Substitutions in a nanobody designed against ribonuclease VapC

The target is ribonuclease VapC: MSVLFVLDASVTLAWCFEDEANAHALDILERLEEGEAVAPALWVLEVGNALLGAERRGRLTQAESTYFLELLRRLPIRIEETPHPRSWGEILSLARNHRLSTYGATYLDLAMRLGVPLATLDDALREAAVQCRVATL

The starting nanobody, numbered sequentially along its chain, is: EVQLVESGGGVVQPGGSLRLSCAASGFSIGRTWMYWYRQAAGIERELIASILGDFLLLYVDSVKGRFTISRDNSENTMYLQMNSLRAEDTGLYYCAANKGAIDGRHSYWGQGTLVTVSS

A model of the two together, with the target as the first chain:
């Protein structure tokens, strides 16, 4: 299955919440009919943490969070491990150079290594991707 | 104006089948998260199935293998085929629509169609 893009948590969460939804995020979701996305292992934790936060604010029930996670499991999203030395080496340098968190830099690094676009709704990450000549979705 | 109208509810014996319909107007179901909820007496409304496009279908465990959600974009109508019905499936069945996958706070809702499973 061909890798179409690297998937950022911002796009994923836009699929969940109506007030974050937009036609662009839905266009990205629909691309998954034709191929797969890749996300770093960090993405799993970011999505889980955001759902937990929404539960604590009363925005979602636990049952609704579980249902959304089950939806994600049916999508062709491959999880890529981030090698330990790379997290404190190249990724940290990328974060410094482009004023990103190491979380944001992890996504950008993955897109650079795979040679595929980065799907993100985060403006800082999008700007950094442009500086690195990584196509954005 | 957005409207969702459910139909197809009725009285059926355990093990029986029903097919519910949700006719939508005022928007296209093709690019909208669509949902079935049910509400038993004295219980909060629960999400039971959702659909986006023809490829992303999800069911809660209690209905997996027995219920099938589908849609017909040309009729702008969503369906719920319910097989092997049980007494605990009795309730008021609502369809809903939302821009987000599961954020029911701003869903459009139908009026509901009653399903009674009794021997």
């Amino acid at each position: 299955m061909s890798v179409l893009f690297v998937l950022d948590a911002s796009v994923t969460l836009a699929w969940c919440f109506e007030d974050e939804a937009n036609a662009h995020a839905l266009d990205i979701l629909e691309r998954l009919e034709e191929g797969e996305a890749v996300a770093p292992a960090l993405w799993v934790l970011e999505v889980g943490n955001a759902l937990l936060g929404a539960e604590r604010r009363g925005r979602l029930t636990q049952a609704e969070s579980t249902y959304f996670l089950e939806l994600l499991r049916r999508l062709p999203i491959r999880i890529e491990e981030t090698p330990h030395p790379r997290s404190w080496g190249e990724i940290l340098s990328l974060a410094r150079n482009h004023r990103l968190s190491t979380y944001g830099a992890t996504y950008l690094d993955l897109a650079m290594r795979l040679g595929v676009p980065l799907a993100t709704l985060d403006d800082a990450l999008r700007e950094a991707a442009v500086q690195c000549r990584v196509a954005t979705l | 104006e957005v409207q969702l109208v459910e139909s197809g509810g009725g009285v059926v014996q355990p093990g029986g089948s029903l097919r519910l319909s949700c006719a939508a107007s005022g928007f296209s179901i093709g690019r909208t998260w669509m949902y079935w909820y049910r509400q038993a007496a004295g219980i909060e409304r629960e999400l039971i199935a959702s659909i986006l496009g023809d490829f992303l279908l999800l069911y809660v465990d209690s209905v997996k293998g027995r219920f099938t959600i589908s849609r017909d974009n040309s009729e702008n109508t969503m369906y719920l085929q319910m097989n092997s019905l049980r007494a605990e499936d009795t309730g008021l069945y609502y369809c809903a629509a939302n821009k987000g996958a599961i954020d029911g706070r701003h869903s459009y809702w139908g009026q509901g169609t009653l399903v009674t499973v009794s021997s």

All structures and binding effects described here are computational predictions, and none has been measured.

1. The first trial makes the substitution F55Y in the starting design, which serves as the reference until a variant surpasses it. F55, in the binder's CDR2, rests against target E33. Incorporating F55Y is predicted to reduce affinity. The variant cannot be placed reliably on the target, so the cost of the added hydroxyl is unexplained.

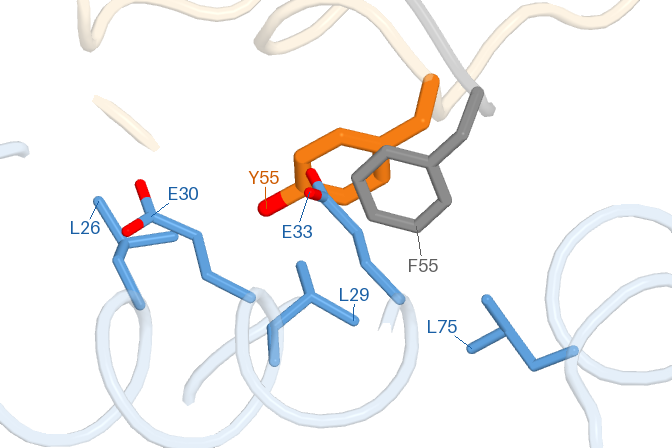
F55Y near target L26, L29, E30, E33 and L75, with the old side chain gray, the new one orange and target residues blue. Only one of the repeated predictions is pictured each time, with dashes for its possible hydrogen bonds; a bond that most other predictions lack is treated as absent in the text.

2. F55I replaces the same ring beside target E33 with a branched aliphatic side chain. Computed affinity following this substitution turns out lower. No dependable binding geometry emerges, but hydrophobicity alone seems insufficient at this position.

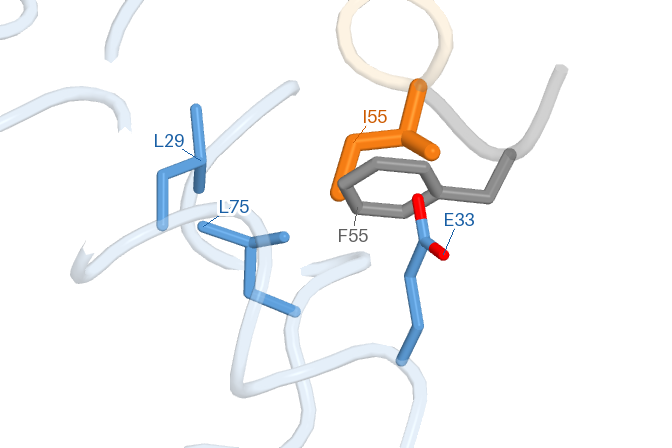
F55I with target L29, E33 and L75.

3. L58S and I102F are made together. L58, in CDR2, touches target Y67, E70, L71 and R74, while I102, in CDR3, lies against target E64, Y67 and F68 and forms a backbone hydrogen bond with C16. Against the reference, the pair is at a predicted disadvantage. Its contacts are uncertain, and the effect of shrinking one side chain cannot be separated from that of enlarging the other.

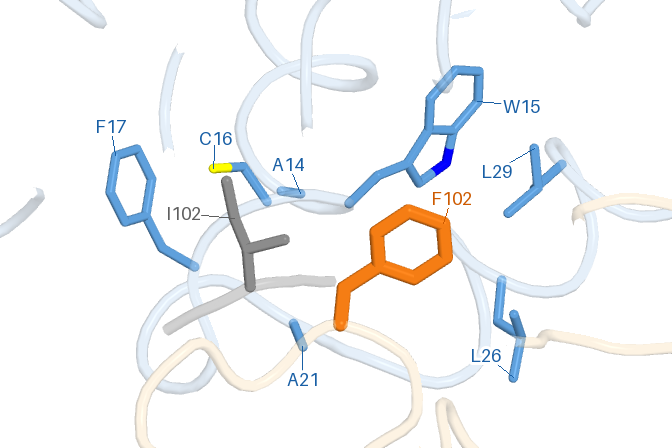
I102F, with the variant superimposed on the reference pose, near target W15, C16, F17 and L26.

4. F55R puts a positive charge in place of the ring that contacts target E33. Incorporating it is expected to reduce affinity. Although arginine could in principle pair with glutamate, the model gives no trustworthy arrangement to support such a pairing.

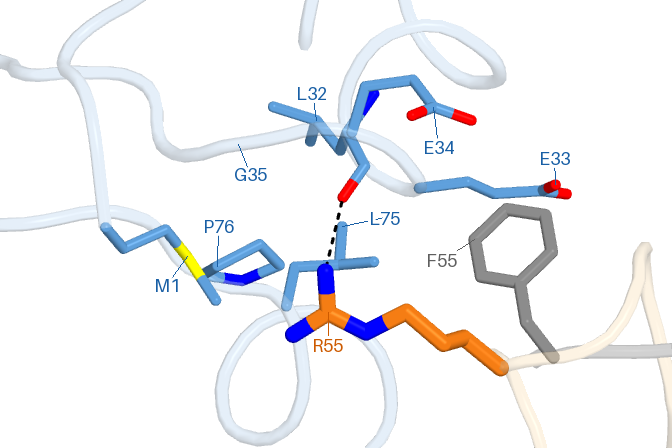
F55R with target L32, E33, E34 and L75.

5. K99E reverses the charge of a CDR3 residue that only grazes target E18 and A21. Modelled affinity turns out lower. The new contacts are unresolved, though repulsion from the acidic target loop containing E18, D19 and E20 may contribute.

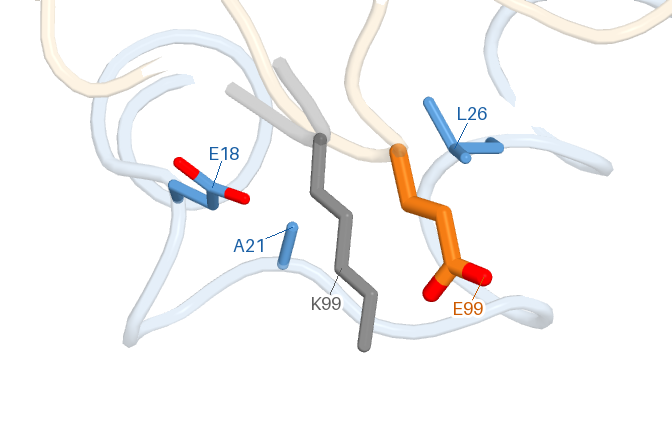
K99E with target E18, A21 and L26.

6. L58Y introduces an aromatic ring where leucine meets Y67, E70, L71 and R74 on a target helix. In predicted binding, the advantage goes to the variant, which becomes the reference. Y58 contacts target Y67 and E70. Elsewhere, binder K99 gains a backbone hydrogen bond with target E20, and binder R105 loses its packing against target R59. The broad ring may suit this helix face better, although the shift in CDR3 could also contribute.

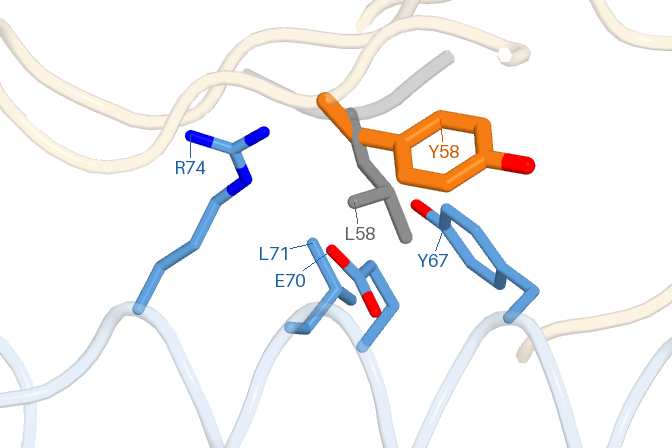
L58Y with target Y67, E70, L71 and R74.

7. A101Y greatly enlarges a CDR3 residue that, in the new reference, makes only glancing contact with target C16. Incorporating it is predicted to reduce affinity sharply. The complex is too uncertain to interpret, but there may be little room for a large side chain so near the target backbone.

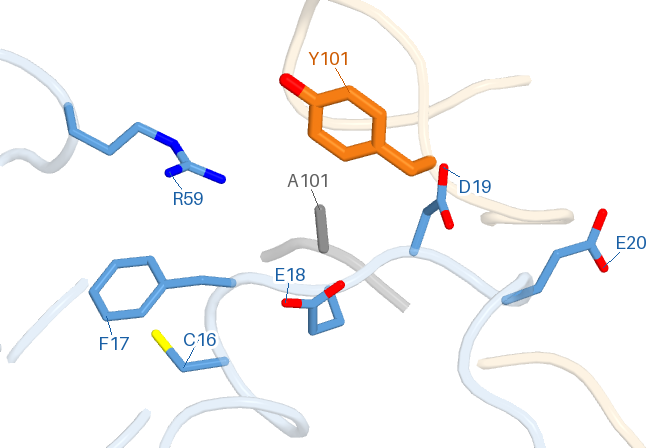
A101Y, overlaid on the reference pose, with target C16, F17, E18 and R59.

8. R31S is combined with I102F. R31, in CDR1, lies against target L26 and forms salt bridges with D27 and E30, while binder I102 contacts target C16, L60, E64, Y67 and F68. Computed affinity following the pair turns out far lower, with no reliable placement of the binder. Loss of the salt bridges and a poorly fitting ring are both plausible causes. I102F has now appeared in two unfavorable pairs, but neither isolates its effect.

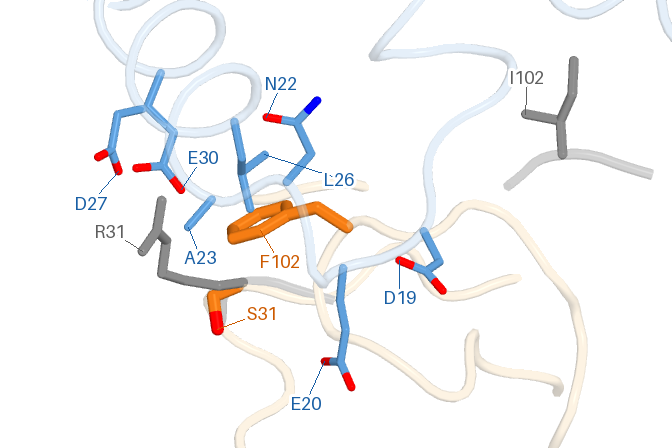
R31S and I102F, overlaid on the reference pose, with target D19, E20, L26, D27 and E30.

9. K99A shortens the lysine that now lies along target D19 and E20 and shares a backbone hydrogen bond with E20. The reference holds a large predicted advantage. The variant's contacts cannot be assigned, but this result and K99E together suggest that a long, positive side chain suits the acidic loop.

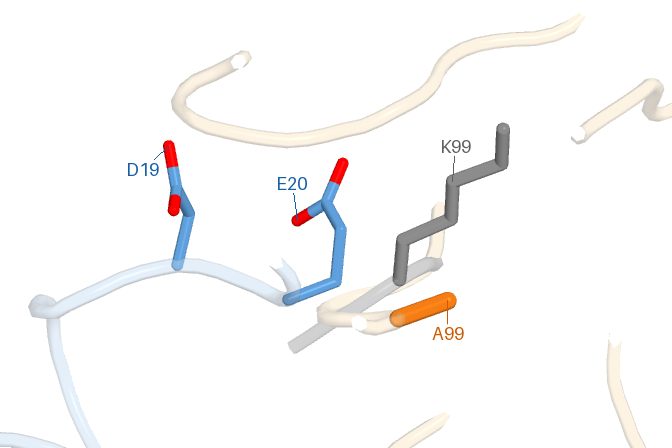
K99A with target D19 and E20.

10. T32Y and L52Y add tyrosines to CDR1 and CDR2. T32 has no persistent target contact, and L52 only brushes target L26 and L29. Incorporating both is predicted to boost affinity greatly, and this variant becomes the reference. Y52 packs against target L26, L29 and E30 and hydrogen-bonds to E30, whereas Y32 makes no lasting contact. Binder F55 and H106 gain contacts with target E30 and E18, respectively, while binder K99 loses its packing with target D19 and its bond to E20. Y52 plausibly fills space that leucine left open while adding a polar anchor, but an indirect contribution from Y32 cannot be excluded.

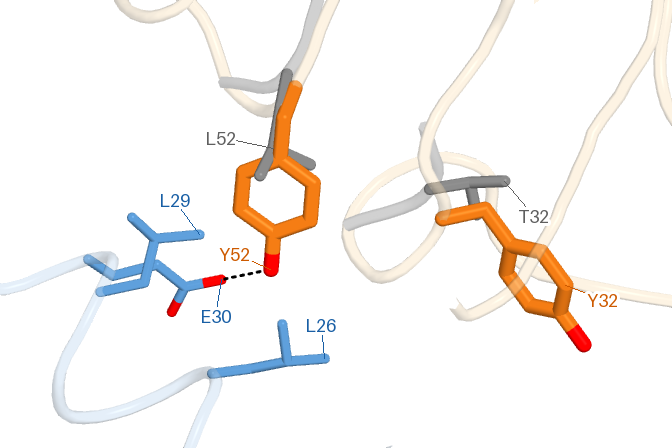
T32Y and L52Y with target L26, L29 and E30.

11. D103P replaces a CDR3 aspartate that scarcely reaches target E64. Predicted affinity turns out higher, and the substitution is carried into the reference. P103 has no stable target contact, but binder R105 and H106 gain backbone hydrogen bonds to target E18. Binder Y58 also reaches target L71, while binder I102 loses contact with target F68. Proline may hold the loop in a favorable shape, and removing a negative charge near target E64 may help as well.

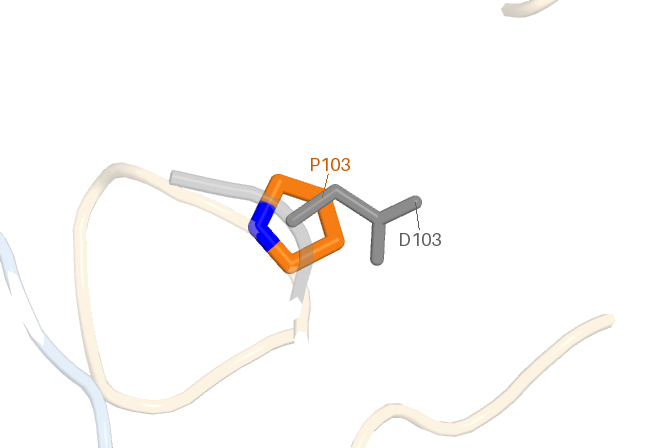
D103P, with no target residue near enough to be drawn.

12. F55K removes a ring that now contacts target L29, E30 and E33. The computed comparison favors the reference. K55 hydrogen-bonds to the backbone of target E33, which apparently does not repay the lost packing. Since tyrosine, isoleucine and arginine also fare worse, the position seems to prefer a flat, wholly nonpolar ring.

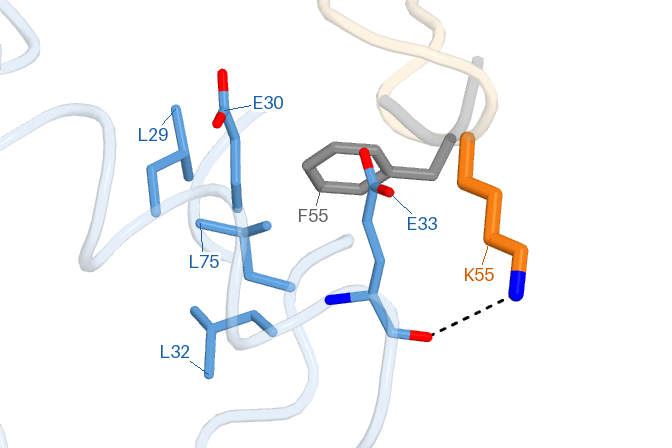
F55K with target L29, E30, L32, E33 and L75.

13. L56D places a carboxylate where a CDR2 leucine sits against target L71 and L75. Incorporating it is expected to reduce affinity. D56 forms a salt bridge and a backbone hydrogen bond with target R74, but the leucine contacts disappear, and neighboring binder F55 loses target L29 and E30. Despite some new contacts elsewhere, the nonpolar packing appears to be worth more than the charge pair.

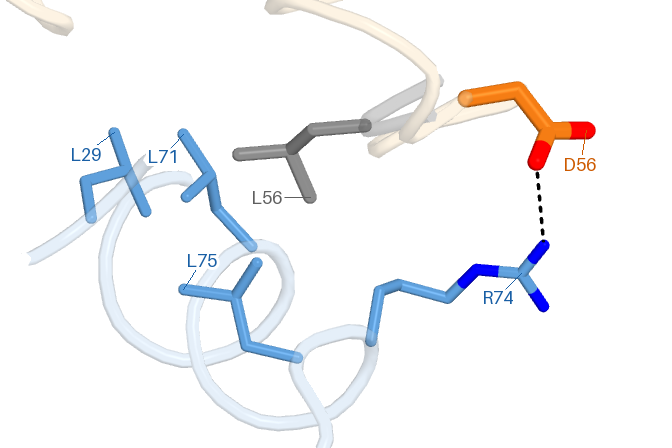
L56D with target L29, L71, R74 and L75.

14. R31W replaces the arginine that touches target L26 and pairs with D27 and E30. Modelled affinity following the substitution turns out lower. W31 still packs against L26 but cannot form the salt bridges, whose loss is the likely cost.

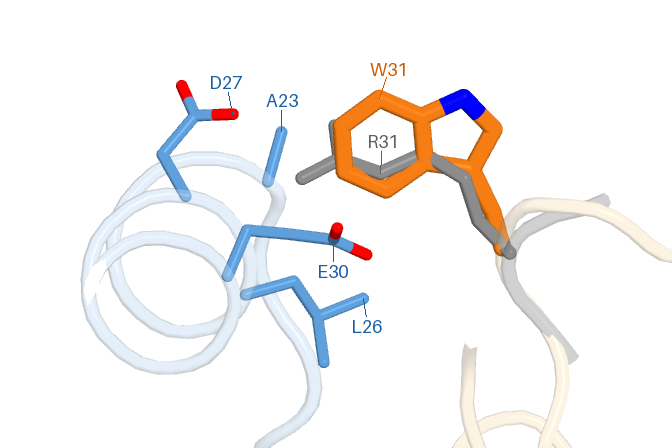
R31W with target A23, L26, D27 and E30.

15. A101M lengthens an alanine that now touches target F68 and makes backbone-to-backbone hydrogen bonds with W15 and C16. The predicted advantage lies with the reference. M101 keeps those bonds and packs against target W15, F68 and L71, but binder W33 and Y58 both lose L71, and binder F55 loses target E30. The larger residue may win its contacts at the expense of others, consistent with the crowding proposed for A101Y.

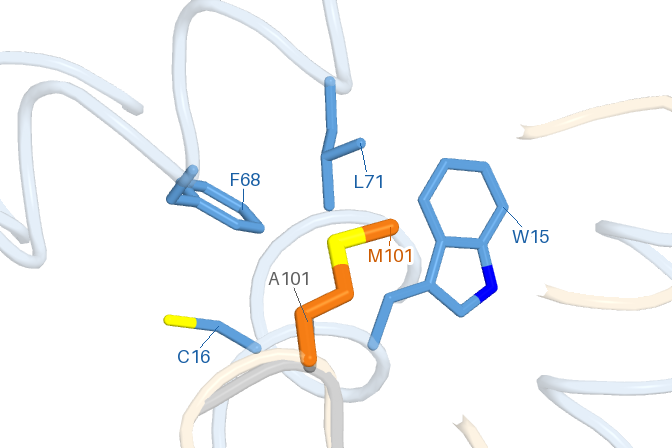
A101M with target W15, C16, F68 and L71.

16. R105P and H106N alter adjacent CDR3 residues that both make backbone hydrogen bonds to target E18, against which H106 also packs. Incorporating the pair is predicted to leave affinity about the same, and the reference is retained. P105 loses its bond, while N106 keeps the histidine's interactions and adds a hydrogen bond to E18. Binder N98 also gains a bond to E18, so gains and losses may roughly cancel.

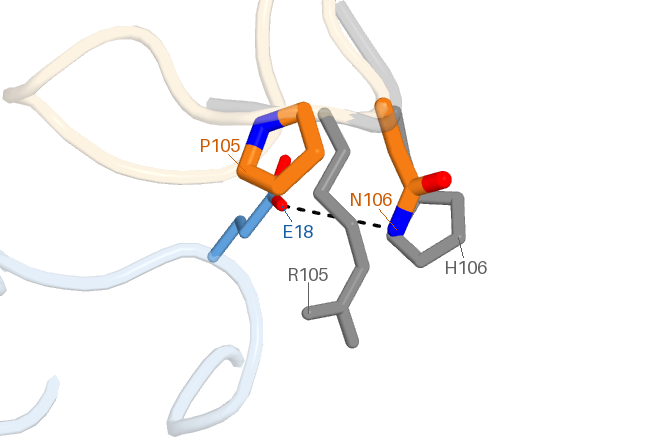
R105P and H106N with target E18.

17. R31E reverses the charge of the residue that rests on target L26 and bridges to D27 and E30. Computed affinity turns out lower. E31 has no salt bridges and hardly reaches L26. Together with R31W, this suggests that the position needs a positive charge to complement the acidic helix face.

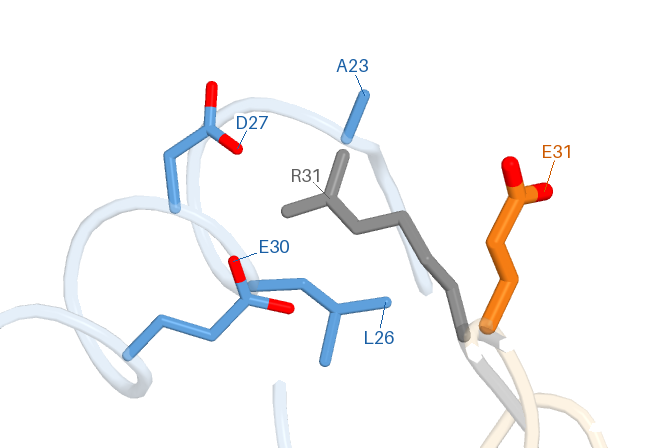
R31E with target A23, L26, D27 and E30.

The best design overall is the variant from trial 11, which carries T32Y, L52Y, L58Y and D103P. Its interface is modelled with confidence, and it is predicted to bind far better than the starting design.

Its sequence is: EVQLVESGGGVVQPGGSLRLSCAASGFSIGRYWMYWYRQAAGIERELIASIYGDFLLYYVDSVKGRFTISRDNSENTMYLQMNSLRAEDTGLYYCAANKGAIPGRHSYWGQGTLVTVSS

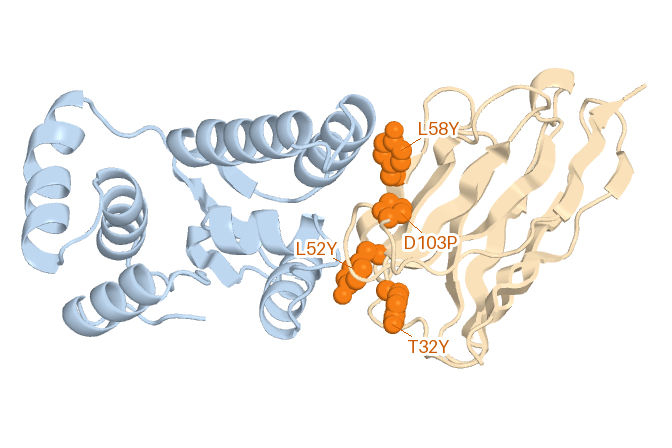
The final complex, with the target pale blue, the binder pale orange and the side chains that differ from the start as orange spheres.

Against this surface of VapC, the predictions favor aromatic and nonpolar side chains over the helices. Binder Y52 and F55 cover target L26, L29, E30 and E33, binder Y58 lies on target Y67, E70 and L71, and binder W33 and L56 share the patch formed by target L29, L71 and L75. Tyrosine at binder position 52 is supported only in combination with Y32. Positive charge is favored at binder position 31, opposite target D27 and E30, and lysine at position 99, near the target's acidic loop.

In CDR3, the predictions favor a small residue at 101 and proline at 103, with A101 and I102 bonding to the target backbone around W15 and C16. Binder positions 105 and 106 tolerate a joint change that preserves bonding to target E18. The changes to avoid are enlarging A101, removing the positive charge of R31 or K99, replacing F55, and trading the nonpolar packing of L56 for a salt bridge.